The target was the FAD assembly factor SdhE from Alphaproteobacteria.

Target sequence: MKNNNYKQKLIKKLKYRSIYSGSKESDFILSNFAKKNLNNLSISELESYEKFLTLGDVNIWNWVSKNETTPFFEDQNYVKFILLMRNN

Starting nanobody, numbered sequentially: QVQLVESGGGLVRPGGSLRLSCAASGSISGLVVMGWYRQAPGKQRELVARIYSNSGTGYADSVKGRFTISRDNAKNAVYLQMNSLKPEDTAVYYCNALQLTNTVRDYWGQGTQVTVSS

In silico complex, binder last:
Amino acid sequence: MKNNNYKQKLIKKLKYRSIYSGSKESDFILSNFAKKNLNNLSISELESYEKFLTLGDVNIWNWVSKNETTPFFEDQNYVKFILLMRNN
Amino acid sequence: QVQLVESGGGLVRPGGSLRLSCAASGSISGLVVMGWYRQAPGKQRELVARIYSNSGTGYADSVKGRFTISRDNAKNAVYLQMNSLKPEDTAVYYCNALQLTNTVRDYWGQGTQVTVSS
């Protein structure tokens, strides 16, 4: 069902959304993450990232930059994304 | 590489208690998040409890107040104390760890069976 063409289209979409995420601070964090990581994510991880972006740039900024305790995310990919963003 | 080995599962009556243990071995530097997941027959695996290296914790609503996750950094072990067990807690319980180096790696144990039955 899902194939390499689907994956490449999803990567393009998510790179664009990462650059234009809403604020200077979140744009910087998200664009750097996308540049380094999106080509190496699985389809499942990319779909998780798409949903992660819907959580809002203010929330993402607070979790990454302020080291705030994150919500209890059932999707562990969200925790992985935040850890990677904090480490970079 | 990191290896995770669970122990402590078994058969227990409703209202009983069990303590699960997960020992981490191998290249264990950077284990910043550890947790317990469970999977009942015919269901998707679900997160039960998570603990961070700074001892921050989180729990699924279904286990709050009954289960306690804890961590012994000296032993590289994580524990799940399960009290007031219900038949709905019957599942295979898996230990999970996230290792942060220049990337994040996921590790999973092979699981331990917990059966809560009369």
């Amino acid at each position: 069902m899902k194939n390499n063409n689907y994956k490449q289209k999803l990567i393009k979409k998510l790179k664009y959304r990462s650059i234009y995420s809403g604020s200077k601070e979140s744009d910087f964090i998200l664009s750097n993450f996308a540049k380094k990581n999106l080509n190496n994510l699985s389809i499942s991880e990319l779909e998780s990232y798409e949903k992660f972006l819907t959580l809002g740039d203010v929330n993402i900024w607070n979790w990454v930059s302020k080291n705030e305790t994150t919500p209890f995310f059932e999707d562990q990919n969200y925790v992985k994304f935040i850890l990677l963003m904090r480490n970079n | 590489q990191v290896q995770l080995v669970e122990s402590g599962g078994g058969l227990v009556r409703p209202g009983g208690s069990l303590r699960l243990s997960c020992a981490a071995s191998g290249s264990i530097s950077g284990l910043v998040v550890m947790g317990w997941y469970r999977q009942a027959p015919g269901k998707q695996r679900e997160l039960v409890a998570r603990i961070y290296s700074n001892s921050g914790t989180g729990y699924a609503d279904s286990v709050k107040g009954r289960f306690t996750i804890s961590r012994d950094n000296a032993k590289n072990a994580v524990y799940l104390q399960m009290n007031s067990l219900k038949p709905e807690d019957t599942a295979v319980y898996y230990c999970n760890a996230l290792q942060l180096t220049n990337t994040v790696r996921d590790y999973w144990g092979q699981g331990t069976q917990v059966t809560v039955s009369s």

All structures and outcomes here were computed, not measured experimentally.

## Mutant 1: L100I

L100 in the nanobody's CDR3 rested against target N87. The predicted affinity conferred by L100I fell far below that of the starting design, which remained the working design. No reliable binding pose emerged. Isoleucine branches closer to the backbone than leucine, which may have distorted the loop.

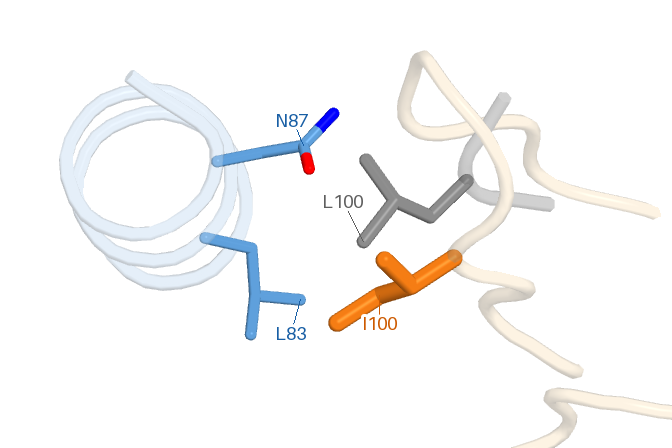
L100I near target L83 and N87, with the old side chain gray, the new one orange and target residues blue. These views use one predicted model apiece and draw its polar contacts as dashes; a bond that most other predictions lack is treated as absent in the text.

## Mutant 2: D106K

CDR3 residue D106 only grazed target Q76 and K80. In silico, the D106K variant's affinity declined steeply relative to the working design. Its placement was uncertain, but a positive charge beside the target's lysine would plausibly have been repelled.

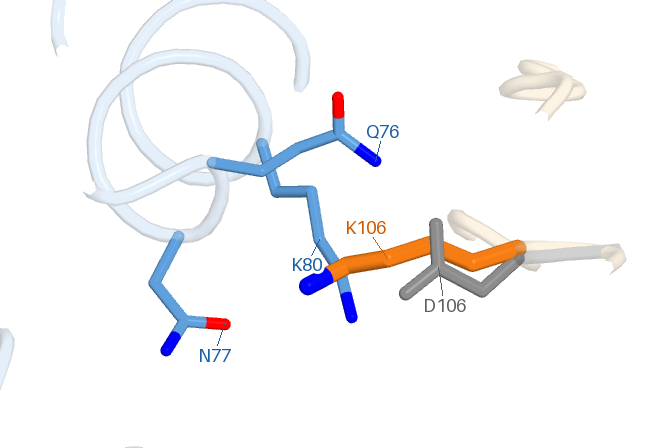
D106K laid onto the earlier design's pose, with target Q76, N77 and K80.

## Mutant 3: V32Y

V32 in CDR1 sat against target L83. Following V32Y, predicted affinity decreased compared with the working design. The complex could not be modelled confidently, perhaps because tyrosine needed more room than this small hydrophobic contact allowed.

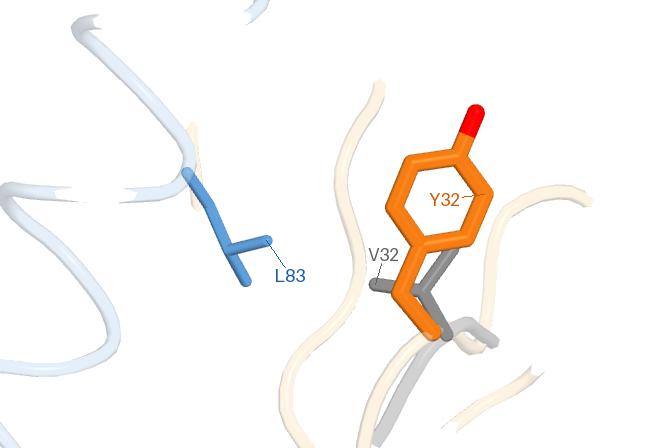
V32Y beside target L83.

## Mutant 4: V32W

Tryptophan replaced the same valine against target L83. The modelled affinity conferred by V32W trailed the working design's by a wide margin. Again there was no dependable pose. The bigger ring had fared worse than tyrosine, consistent with crowding.

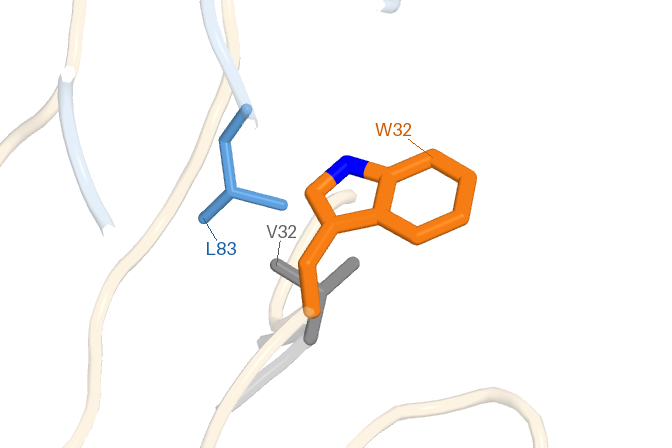
V32W beside target L83.

## Mutant 5: L98Y/N102T

In CDR3, L98 nestled among target Q76, V79, K80 and L83, while N102 just brushed target N87. The L98Y/N102T variant's computed affinity declined sharply, leaving no trustworthy pose. A bulky, polar-tipped ring at so central a contact was the likelier cause, though neither mutation was tested alone.

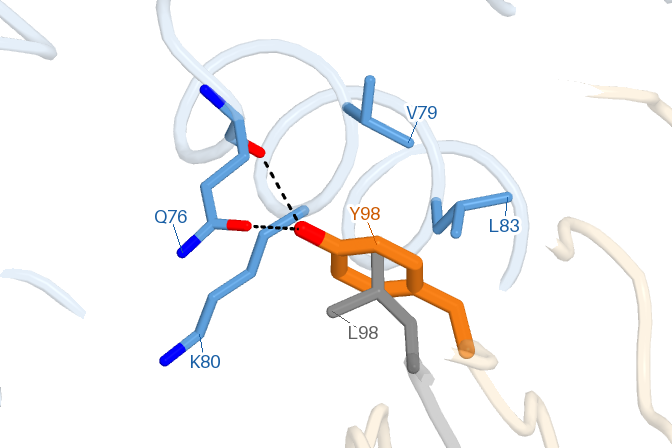
L98Y among target Q76, V79, K80 and L83.

## Mutant 6: Y59R

Y59 in CDR2 made glancing contact with target F72. Predicted affinity following Y59R stayed near that of the working design. Arginine's contact was equally faint, suggesting a tolerant edge position, although binder L98 lost its packing against target V79. The mutation was not kept.

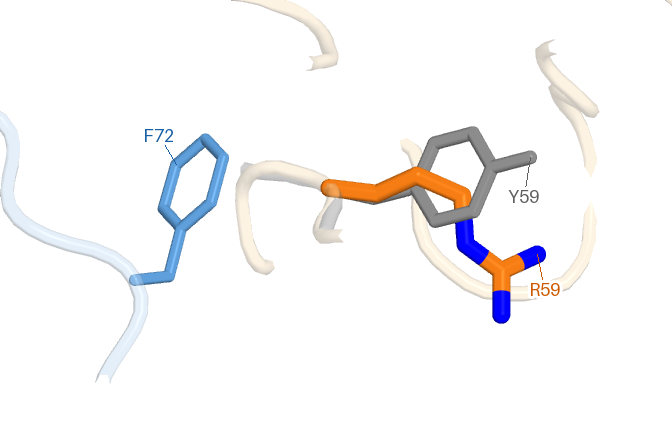
Y59R near target F72.

## Mutant 7: T101V

T101 in CDR3 hydrogen-bonded through its backbone to target N87. The expected affinity with T101V roughly equalled that of the working design, which was retained. Valine hardly reached N87, but binder D106 now leaned on target K80, possibly offsetting the lost bond.

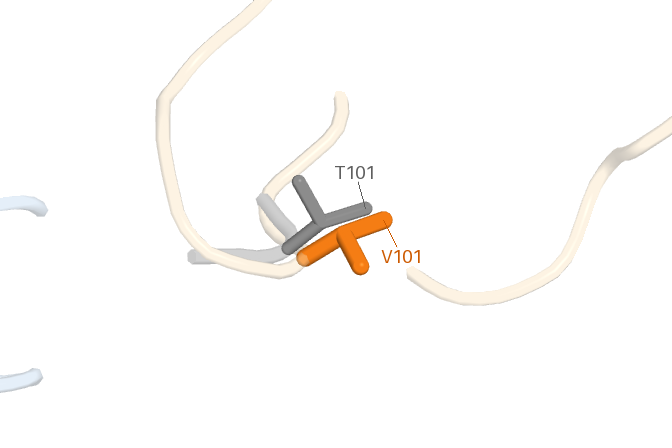
T101V, with no target residue close enough to draw.

## Mutant 8: R50K

R50 in CDR2 hydrogen-bonded to target Q76 and the backbone of target F73. In silico, the R50K variant's affinity dropped far below the working design's, with no convincing pose. Lysine preserved the charge, so arginine's reach and branched array of hydrogen-bond donors were probably what mattered.

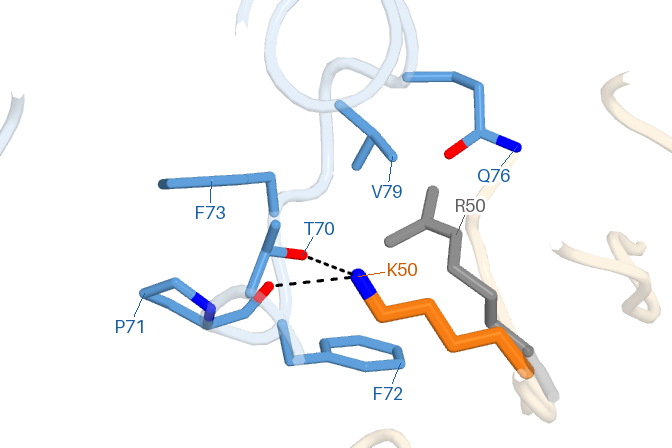
R50K with target T70, P71, F72, F73, Q76 and V79.

## Mutant 9: V33L/Y52R

V33 in CDR1 skimmed target V79 and L83, and Y52 in CDR2 hydrogen-bonded to target T70. Following V33L/Y52R, modelled affinity decreased greatly and the binding geometry became uncertain. Crowding by leucine, or trading a ring for a charge near hydrophobic residues, could have been responsible.

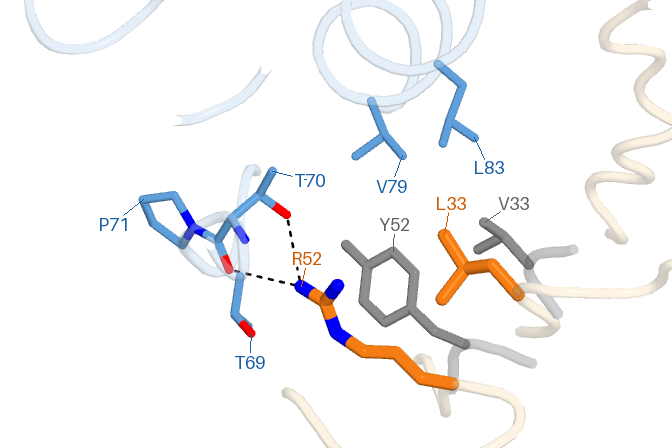
V33L/Y52R with target T69, T70, P71, V79 and L83.

## Mutant 10: Y52W

This time Y52, the hydrogen-bond partner of target T70, changed alone. The predicted affinity conferred by Y52W exceeded that of the working design, and the mutation was carried forward. Tryptophan lay across target T69, T70, V79 and L83, while binder R50 gained packing against target F72. Reaching from the target's loop to its hydrophobic helix face apparently outweighed losing the bond.

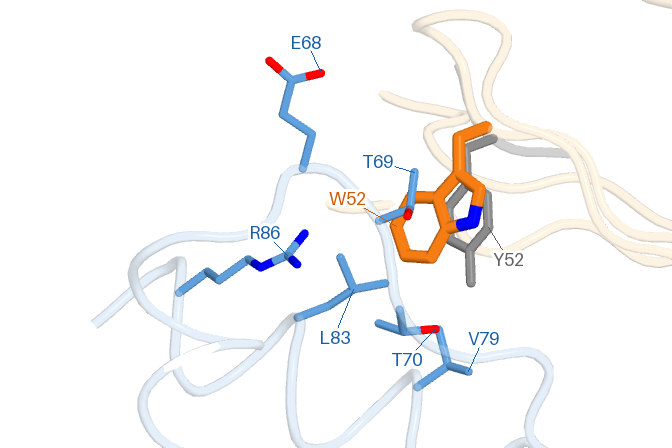
Y52W with target E68, T69, T70, V79, L83 and R86.

## Mutant 11: S55G

S55 in CDR2 had no consistent contact with the target. The S55G variant's computed affinity was on par with the working design, so serine stayed. Glycine formed no lasting contact either, suggesting that this side chain contributed little.

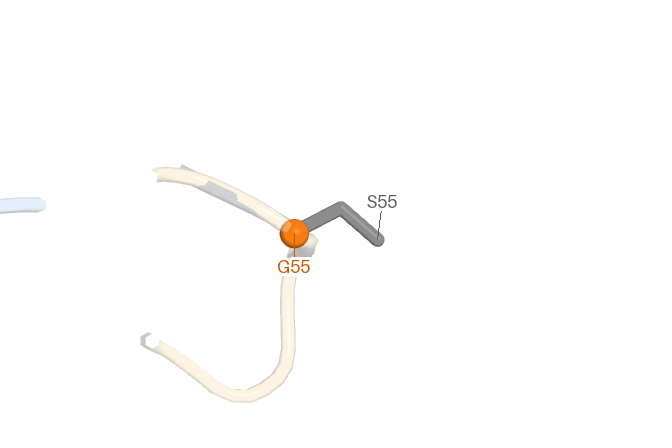
S55G, with no target residue near enough to show.

## Mutant 12: L98K

Lysine replaced the leucine seated on target Q76, V79, K80 and L83. Following L98K, predicted affinity decreased drastically, and the nanobody could not be placed reliably. A positive charge was presumably a poor match for a hydrophobic patch bordered by the target's own lysine.

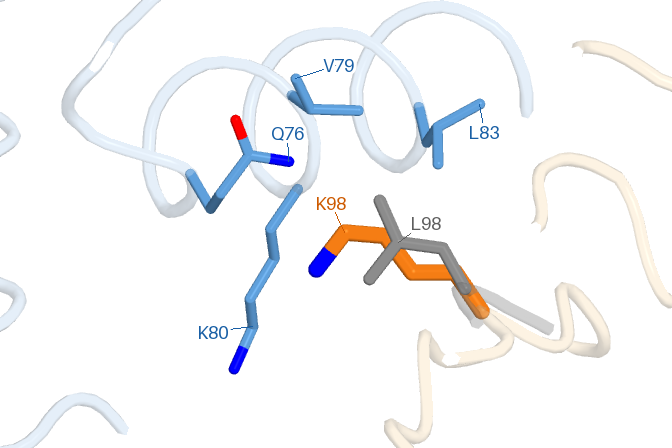
L98K among target Q76, V79, K80 and L83.

## Mutant 13: T101S/V104G

In CDR3, the T101 backbone bonded to target N87, and V104 covered target K80, L83 and L84. The modelled affinity conferred by T101S/V104G lagged far behind the working design's. Serine made no stable contact, and glycine merely brushed K80 and L84. Binder V32 lost its packing on target L83, as did L98 on target Q76, while L100 shifted from target N87 to L83. Removing valine's side chain may have loosened the whole patch, although T101S could have contributed.

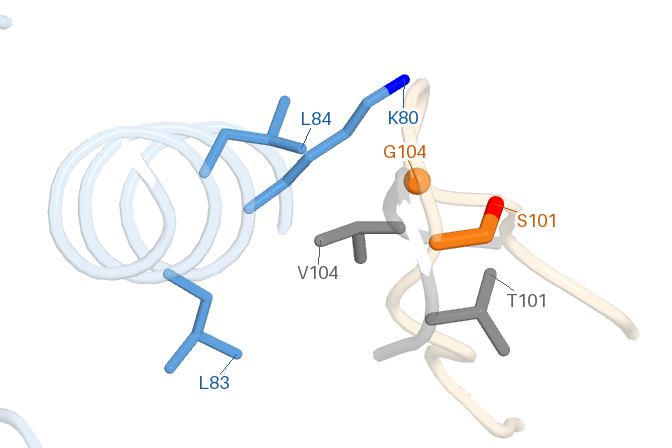
T101S/V104G with target K80, L83 and L84.

## Mutant 14: N54L/D106S

N54 in CDR2 lightly touched target E68 and T69, as D106 did target Q76 and K80. In silico, the N54L/D106S variant's affinity declined relative to the working design. Leucine found no regular partner, while serine hydrogen-bonded to Q76. Losing the negative charge near K80 may have cost more than that bond returned, but the mutations were not separated.

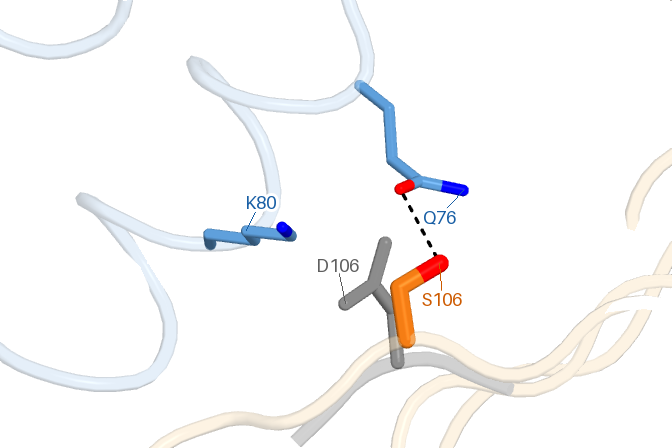
D106S near target Q76 and K80.

## Mutant 15: L98F

Phenylalanine took leucine's place against target Q76, V79, K80 and L83. Following L98F, predicted affinity decreased steeply. The ring kept the same partners, binder W108 gained contact with Q76, and R50 lost its packing on target F72. These contacts did not explain so large a drop, though a flat ring may have fitted less snugly.

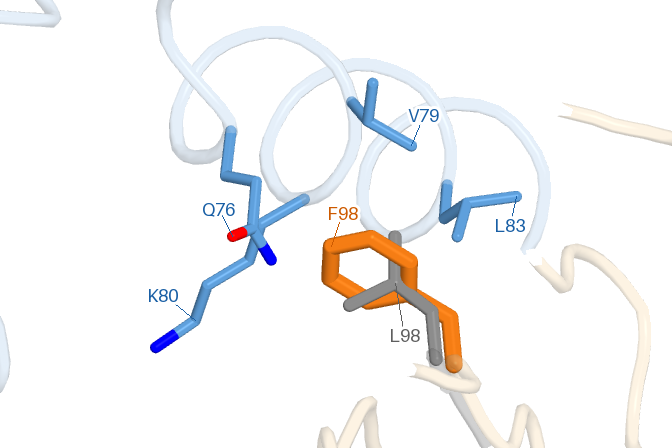
L98F among target Q76, V79, K80 and L83.

## Mutant 16: N102T/D106W

Binder N102 scarcely reached target N87, and D106 sat loosely by target Q76 and K80. The computed affinity conferred by N102T/D106W fell far short of the working design's, and no credible pose was found. Swapping a small acid for a bulky ring was a plausible cause, but N102T could not be excluded.

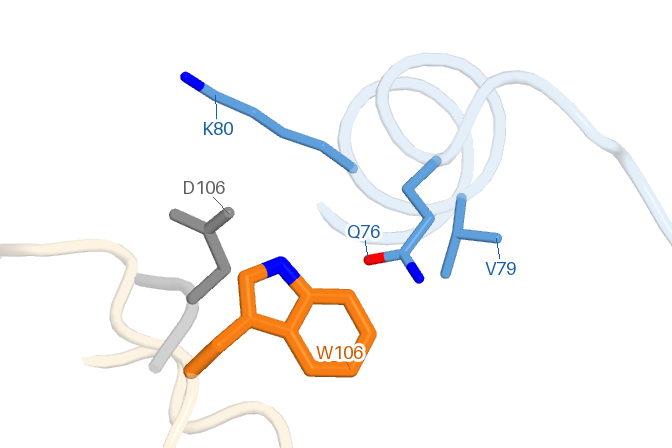
D106W near target Q76, V79 and K80.

## Mutant 17: L100F

Phenylalanine replaced the leucine resting on target N87. The L100F variant's modelled affinity declined relative to the working design. The ring reached target L83 as well as N87, but binder L98 lost its contact with L83, and T101 its backbone bond to N87. The added contact seemingly came at its neighbours' expense. Together with L100I, this suggested a preference for leucine's shape.

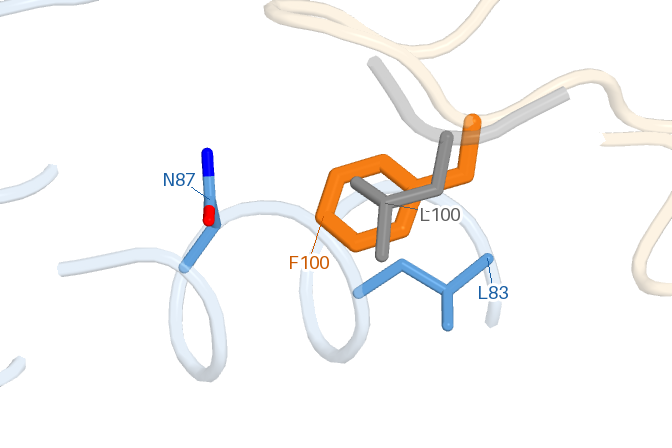
L100F beside target L83 and N87.

## Mutant 18: G56Q/Y59V

In CDR2, G56 had only marginal contact with target T69, and Y59 with target F72. Following G56Q/Y59V, predicted affinity increased, and both mutations joined Y52W in the working design. Glutamine settled against T69, while valine still only grazed F72. Binder W52 lost its packing on T69, and R50 on F72. Adding a side chain against the target's loop may have helped, but neither mutation could be credited alone.

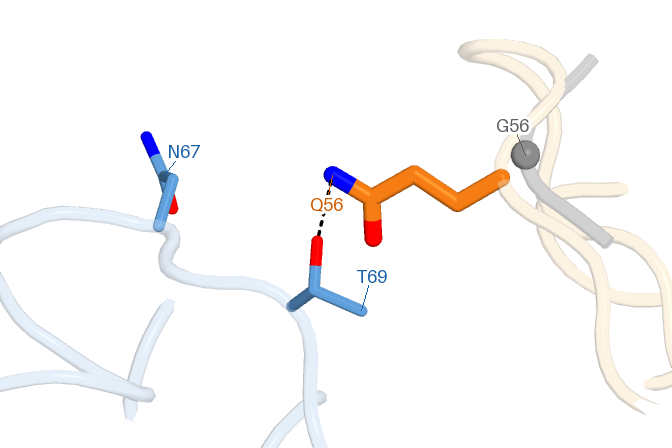
G56Q near target N67 and T69.

## Mutant 19: D106E

In the updated working design, D106 packed against target K80 and formed a salt bridge with it. The predicted affinity conferred by D106E exceeded that design's, and the mutation was kept. Glutamate preserved both interactions and added a hydrogen bond to target Q76. Its extra methylene probably let the carboxylate reach both partners.

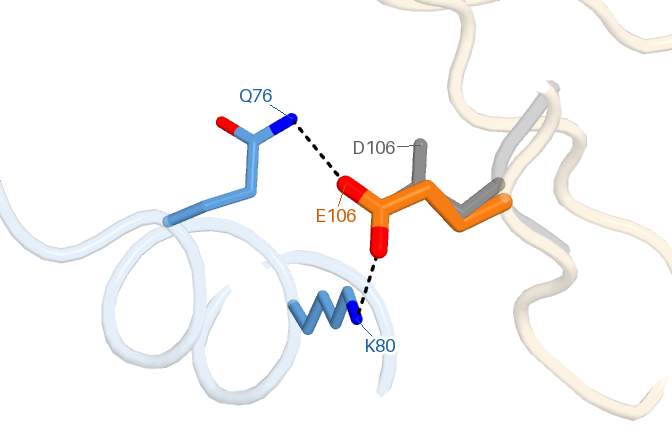
D106E with target Q76 and K80.

## What the predictions favored

The best design was Y52W/G56Q/Y59V/D106E, with a confidently modelled interface and far better predicted affinity than the starting nanobody.

Final sequence: QVQLVESGGGLVRPGGSLRLSCAASGSISGLVVMGWYRQAPGKQRELVARIWSNSQTGVADSVKGRFTISRDNAKNAVYLQMNSLKPEDTAVYYCNALQLTNTVREYWGQGTQVTVSS

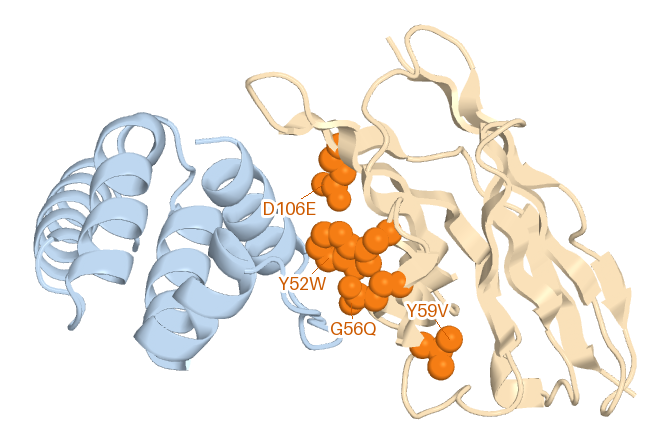
The final complex, with the target pale blue, the nanobody pale orange and side chains that differ from the start as orange spheres.

The predictions favored closely fitting aliphatic side chains along the target's helix from Q76 to N87: leucine at binder positions 98 and 100, and valine at 32 and probably 104. Position 52 was the place for a larger ring, with tryptophan covering target V79 and L83.

Target Q76 was the polar hub, hydrogen-bonded by binder Y37, R50, N96 and E106. Arginine was preferred at 50, and glutamate at 106, where it also paired with target K80. Binder L47 and Q56 rested on target loop residues F72 and T69, respectively. Binder positions 37, 47 and 96 were never varied, while 55, 59 and 101 tolerated the single mutations tried.

The changes to avoid, by these predictions, were aromatics at binder positions 32, 98 and 100, isoleucine at 100, lysine at 50, 98 or 106, and probably removal of the side chain at 104 or the acid at 106.